A cysteine on one of the target's helices lies at the heart of this site, among leucines, loop segments and a pair of arginines. The target is an HTH iclR-type domain-containing protein from a Thermoprotei archaeon, possibly a single domain of it, and the binder is a 63-residue minibinder. Every structure and outcome here is a computed prediction, not a laboratory measurement.

Target sequence: MGAVVKIVKCPKCKTEILIGQDELELAASKAKRGAGLYSLAFDHEDHVVVIYIDETGNIREVEAFPLLRSEVPLFVKIDIVPIPKPREKMPSLKRLSREELAVLCHCDGSTSLREISEALGIPYGRVKAIVETLYGAGYISKLKEVVLE

Starting binder: SPYIRLFNNMATIREMLEEELREAMESGSPTAEEDIRILLDYISFVTGMMIETVKKDIAAQNQ

The two are predicted to dock like this:
């Protein structure tokens, strides 16, 4: 059994999240196969906590995102549509994780983060984290804001 | 249709991975070949998920 090696406080509800050695090692391994970061997502009642783990098992950032299906008071009328780079400008795909690849497959320039989250069964906050990683790594050219109606 | 853009994007990514596979085979990089084949298998899985979603949406619209 892996020992608890990290305690992370949710920035919204202050609940403590315990991350074990085995979980950190797995996340670091997945970060090495991807774009250098791997996100762990923890569903809370009305939000998701996303913890970004680097290739060495270090926590780089912790964010809390509201769940779309319950309530999104900060983003009630706005979502994001990732616009992919043209194929000739896109970096190599071979280092992407399976999850990153699945998200990129849905980044067709017309599919919002909410729609990607629903299609893949991945929490919205985790989809957003992956899309931001893909944007920073050069797979996505723009994060277009759209009004929900 | 929103599905046509999505399937075209999936096809483009598959084609890019297939090109990278050919390059890895030509360069003799077995680790890269394995990694790319895993990703290609996963795209097939993701495409299948989307096909099932389309079937469900069509069935729901026909009620």
């Amino acid at each position: 059994m892996g020992a608890v090696v990290k305690i992370v406080k949710c920035p919204k509800c202050k609940t403590e999240i315990l991350i074990g050695q085995d979980e950190l090692e797995l996340a670091a391994s997945k970060a090495k196969r991807g774009a250098g970061l791997y996100s762990l997502a923890f569903d809370h009642e009305d939000h998701v906590v996303v913890i970004y783990i680097d290739e060495t098992g270090n926590i780089r950032e912790v964010e809390a995102f509201p769940l779309l299906r319950s309530e999104v008071p900060l983003f009630v009328k706005i979502d994001i549509v990732p616009i992919p780079k043209p194929r000739e400008k896109m970096p190599s795909l071979k280092r992407l994780s399976r999850e990153e690849l699945a998200v990129l497959c849905h980044c067709d320039g017309s599919t919002s983060l909410r729609e990607i989250s629903e299609a893949l069964g991945i929490p919205y906050g985790r989809v957003k984290a992956i899309v931001e990683t893909l944007y920073g790594a050069g797979y996505i050219s723009k994060l277009k804001e759209v009004v929900l109606e | 249709s929103p599905y046509i853009r999505l399937f075209n994007n999936m096809a483009t990514i598959r084609e890019m991975l297939e090109e990278e596979l050919r390059e890895a085979m030509e360069s003799g990089s077995p680790t890269a070949e394995e990694d790319i084949r895993i990703l290609l298998d996963y795209i097939s899985f993701v495409t299948g998920m989307m096909i099932e979603t389309v079937k469900k949406d069509i069935a729901a619209q026909n009620q």

The binder's first helix runs past the target's D108, C105, R87 and L93, while its second faces K94, R98 and L101. Each candidate makes substitutions in the best binder so far, the incumbent, and is compared with it.

Consider Y42→H, which is predicted to improve binding. On the second helix, the binder's Y42 rests against the target's R98. Histidine keeps that contact and adds a hydrogen bond to the arginine's backbone, perhaps because its smaller ring places a polar atom within reach. This candidate becomes the incumbent.

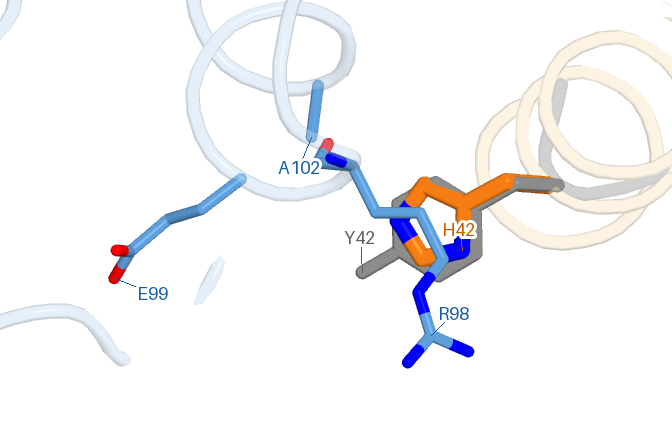
Y42→H beside the target's R98, E99 and A102, with the old side chain gray, the new one orange and target residues blue. Throughout, dashed lines are the polar contacts of just the one model drawn; the discussion ignores those that don't recur across predictions.

Predicted engagement of the target by the P2→K/N9→F variant intensifies. On the first helix, N9 hydrogen-bonds to the target's backbone at L104, C105 and C107. Phenylalanine gives up those bonds to lie against P84, M90, C105, C107 and D108, and the binder's M10 and I13 gain contacts with H106 and M90. K2 only grazes the target's D108 and E115, where proline had no steady contact. Filling a largely nonpolar hollow is the likelier source of the gain, though the pair is not separated. Both are carried forward.

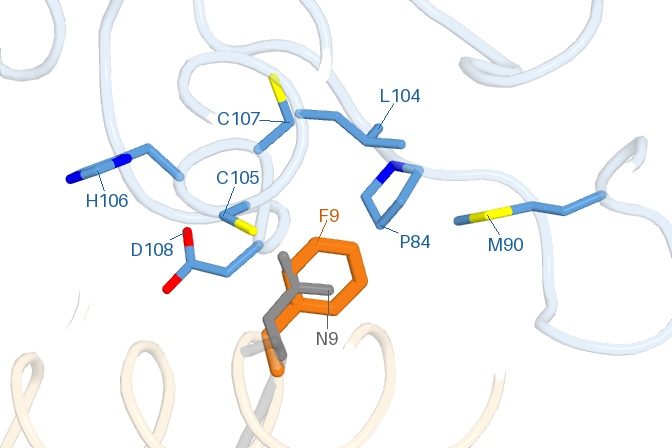
N9→F among the target's P84, M90 and L104 through D108.

Carrying L17→R/L39→Y/V46→A, the binder is predicted to bind far less well than the incumbent. Arginine at 17, on the first helix, trades the target's L101 for K94 while staying near L93. On the second, Y39 loses the leucine's contacts with K94, R98 and L101, and A46 still touches A102. New salt bridges from the binder's D35 and D41 do not compensate. A charge beside target leucines may be costly, but the blame cannot be apportioned.

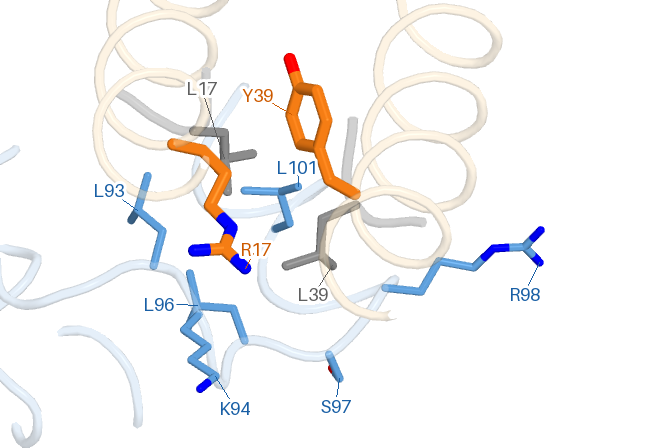
L39→Y and L17→R near the target's L93, K94, R98 and L101.

Consider H42→D, which tends to worsen binding in the prediction. Aspartate forms a salt bridge with the target's R98 but loses histidine's hydrogen bond to the backbone. The ring and its bond appear to be worth more here than a complementary charge, and H42 stays.

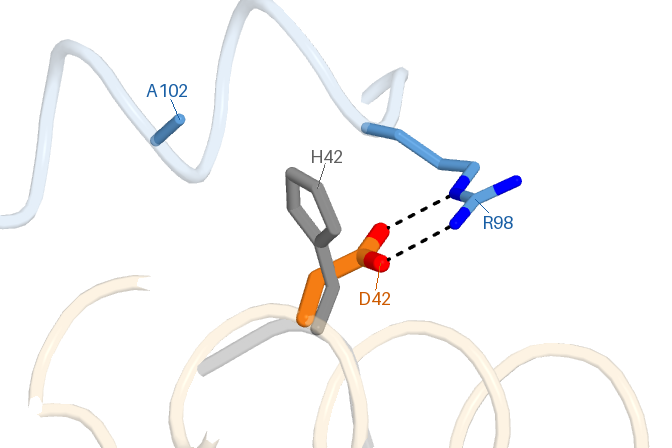
H42→D beside the target's R98 and A102.

Modelled engagement by the F9→N/E18→L/H42→D variant wanes sharply. N9 recovers its backbone hydrogen bonds but abandons the target's P84 and M90, and D42 again swaps a hydrogen bond for a salt bridge. Position 18, on the first helix, makes no steady contact with either side chain. The setback exceeds that of H42→D alone, which is consistent with the F9 ring mattering, although an effect of L18 cannot be excluded.

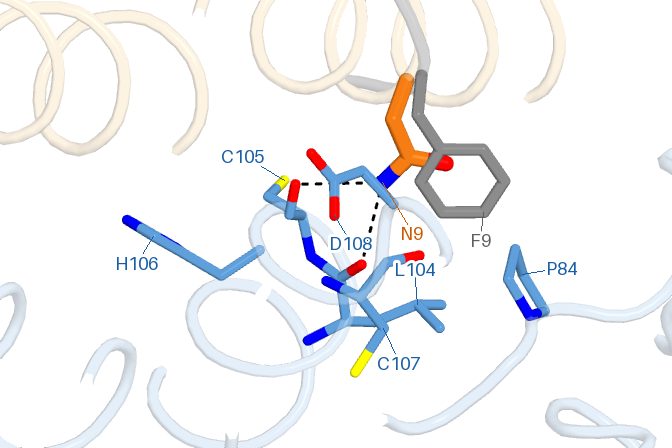
F9→N near the target's P84 and L104 through D108, with the old binder laid onto the new pose.

With E15→L, the binder is greatly impaired in predicted binding relative to the incumbent. E15, on the first helix, forms a salt bridge with the target's R87, and the variant yields no reliable bound structure. Leucine cannot pair with a positive charge, which probably explains the loss.

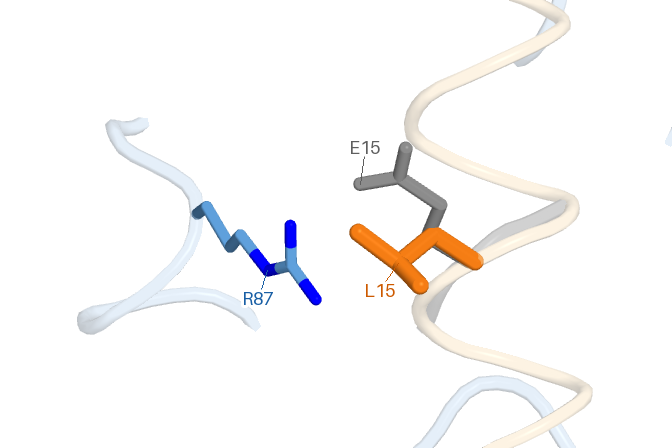
E15→L beside the target's R87, with the variant laid onto the earlier design's pose.

Consider E20→D, which is expected to weaken binding. The first helix's E20 hydrogen-bonds to the target's S92 and the backbone of L93, and also lies against S92. Aspartate keeps the bonds but, being one carbon shorter, no longer nestles against the serine. Reach seems to count as well as charge.

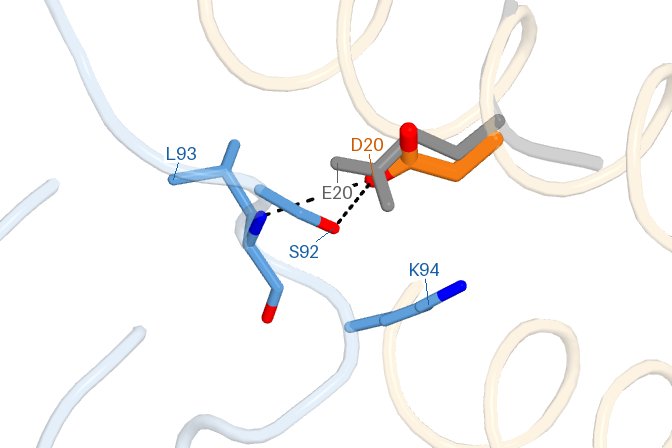
E20→D beside the target's S92, L93 and K94.

Computed engagement by the L6→F/H42→Q variant falls steeply. In the incumbent, L6 on the first helix sits against the target's H106 and D108, with a backbone hydrogen bond to the latter, while H42 holds R98. The candidate cannot be placed with confidence. Crowding at 6 and loss of the ring at 42 are both plausible causes.

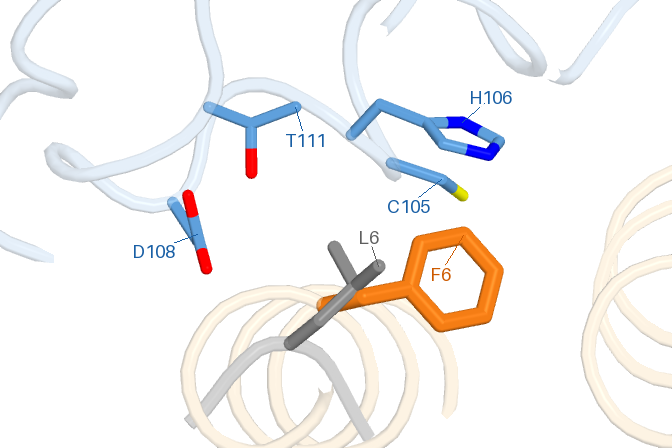
L6→F near the target's C105, H106, D108 and T111, with the variant laid onto the earlier design's pose.

Carrying I38→Y/L39→Y/F45→L, all on the second helix, the binder is improved in predicted binding. Where I38 touched the target's R98, Y38 lies along K94 and hydrogen-bonds to the backbone of L93, K94 and L96. Y39 keeps only K94 among the leucine's partners, and L45 reaches R98, which F45 did not steadily touch. The binder's D35 and D41 form salt bridges with K94 and R98, while some nonpolar contacts with L101 and C105 lapse. Tyrosine plausibly suits this loop because it offers a flat face to the lysine and a hydroxyl to the backbone. All three substitutions enter the incumbent.

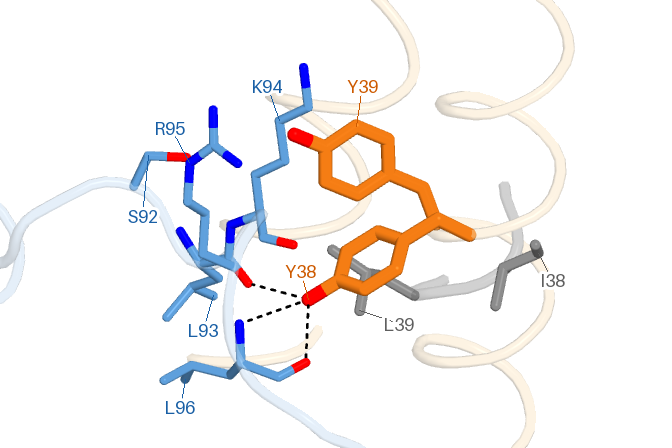
L39→Y and I38→Y along the target's S92 through L96, with the old binder laid onto the new pose.

Consider the reversion Y39→L, which is predicted to worsen binding. Leucine regains the target's R98 and L101, yet the binder's Y38 loses its bond to the L93 backbone, gaining one to R98. The salt bridges from the binder's D35 to K94 and from K2 to E115 also disappear. Y39 therefore earns its place in this setting, perhaps by supporting its neighbours' arrangement, even though it appeared earlier in a much poorer candidate.

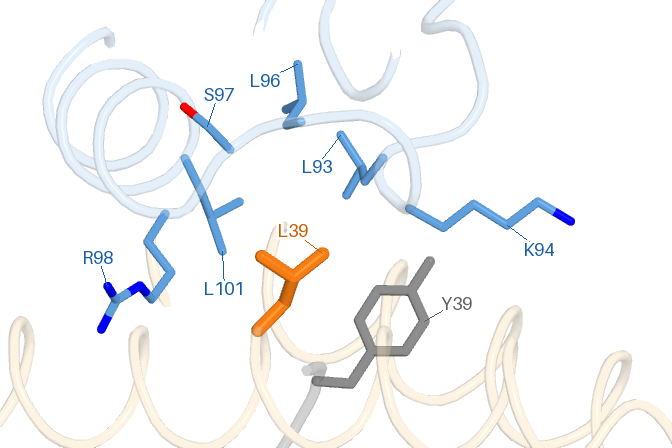
Y39→L near the target's L93, K94, R98 and L101, with the old binder laid onto the new pose.

Predicted engagement by the E19→F variant drops markedly. In the incumbent, E19 lies one helical turn from E15 and also forms a salt bridge with the target's R87. With phenylalanine, no dependable complex emerges, suggesting that one acid beside this arginine is not enough.

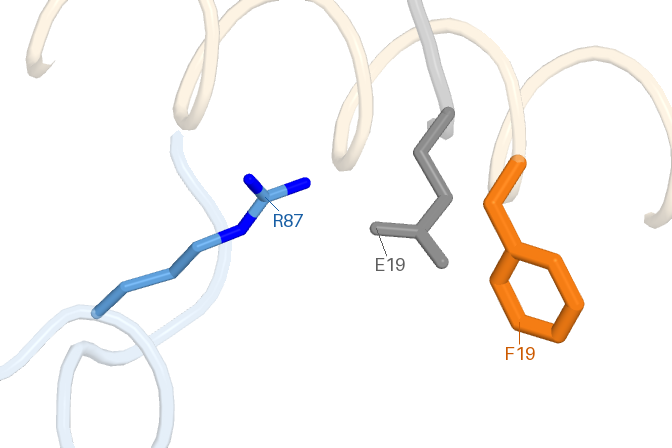
E19→F beside the target's R87, with the variant laid onto the earlier design's pose.

Bearing T12→E/E15→Y, the binder is expected to bind much more weakly than the incumbent. T12 touches the target's R87 and E15 pairs with its charge, but the variant's placement is uncertain. An acid one turn earlier apparently cannot stand in for E15, though E12 may also do harm of its own.

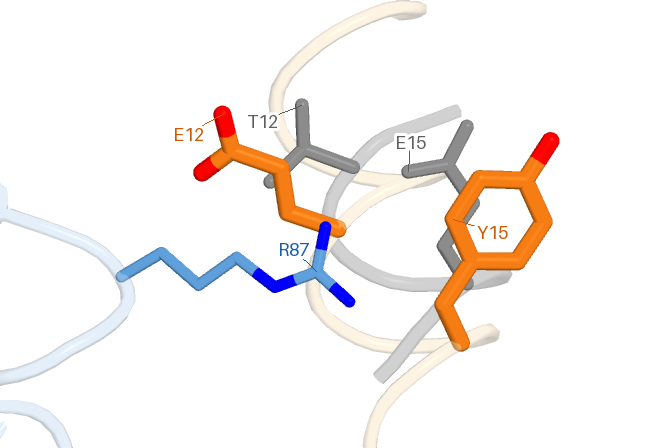
E15→Y and T12→E around the target's R87, with the variant laid onto the earlier design's pose.

Consider D41→S/V46→A, which greatly worsens modelled binding. On the second helix, D41 forms a salt bridge with the target's R98, and V46 now sits against L101 and C105. Serine removes the charge and alanine trims the nonpolar surface. No convincing complex results, and either loss could be responsible.

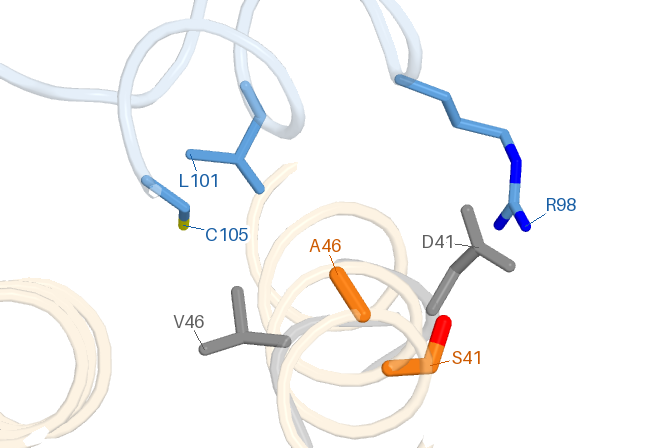
V46→A and D41→S near the target's R98, L101 and C105, with the variant laid onto the earlier design's pose.

Computed engagement by the K2→Y/K56→F variant declines steeply. Y2 merely brushes the target's T111, whereas lysine paired with E115. Late in the second helix, F56 loses the lysine's faint touch on A119. The binder's R5, F9 and M10 also shed contacts, so losing the salt bridge may loosen the start of the first helix, although K2→Y is not tested alone.

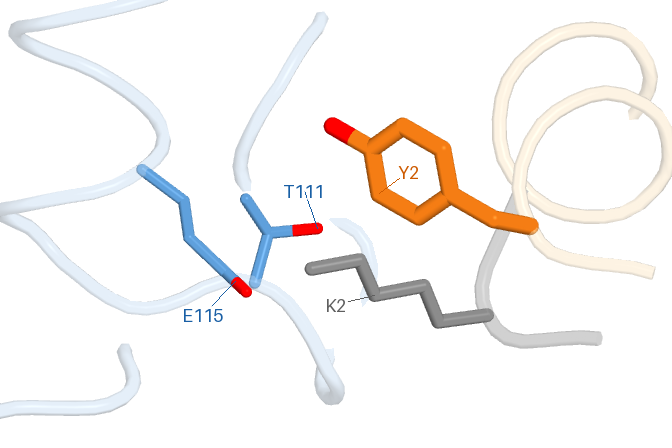
K2→Y near the target's T111 and E115.

Carrying E20→V/M49→H, the binder is far below the incumbent in predicted binding. Valine cannot make E20's side-chain hydrogen bonds to the target's S92 and L93. Histidine puts a polar ring where the second helix's M49 lies against A102 and C105. The model finds no trustworthy arrangement, so neither substitution can be singled out.

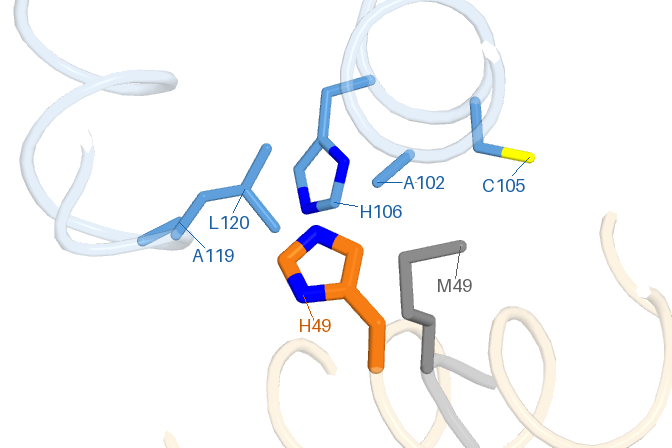
M49→H near the target's A102, C105, H106 and L120, with the variant laid onto the earlier design's pose.

Consider M16→F, which is predicted to weaken binding severely. M16, on the first helix, fits among the target's R87, M90 and L93, and the variant has no well-defined bound position. A rigid ring presumably cannot follow a space that flexible methionine can.

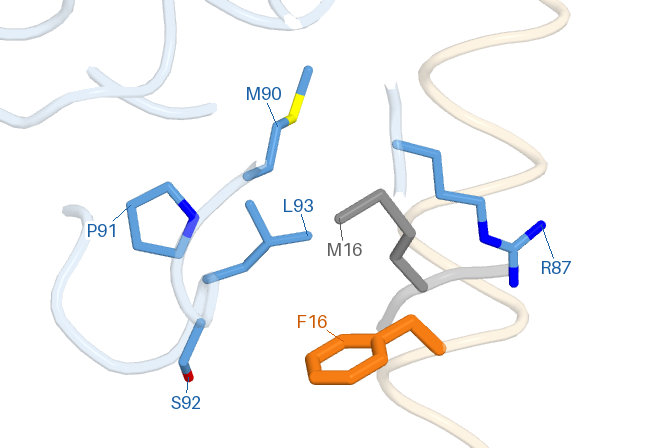
M16→F among the target's R87 and M90 through L93, with the variant laid onto the earlier design's pose.

The best design is thus the incumbent carrying P2→K/N9→F/I38→Y/L39→Y/Y42→H/F45→L. It is predicted to bind far better than the starting design, through a confidently modelled interface.

Final binder: SKYIRLFNFMATIREMLEEELREAMESGSPTAEEDIRYYLDHISLVTGMMIETVKKDIAAQNQ

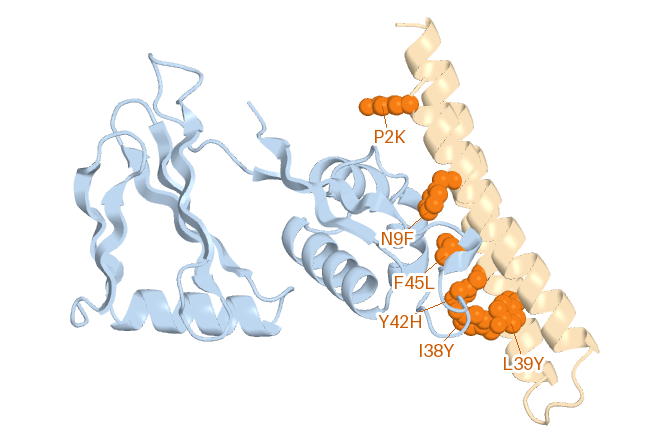
The final complex, with the target pale blue, the binder pale orange and the side chains that differ from the start as orange spheres.

Against this target, the predictions favor a nonpolar centre bordered by well-placed polar groups. On the binder's first helix, they favor glutamates at 15 and 19 for the target's R87, flexible methionine at 16, and glutamate's full reach at 20 for S92 and L93. On the second, they favor histidine at 42 beside R98 and tyrosine at 39 against K94.

Evidence from combined substitutions also supports phenylalanine at binder position 9 near the target's P84, M90 and C105, tyrosine at 38 for the loop backbone, lysine at 2 for E115 and aspartate at 41 for R98. It is likewise consistent with keeping nonpolar side chains at 6, 17, 45, 46 and 49. The predictions disfavor replacing the acids around R87 with hydrophobic residues, putting a rigid ring at 16 and shortening the side chain at 20. They also warn against assuming that a new salt bridge, as at 42, repays the contact it displaces.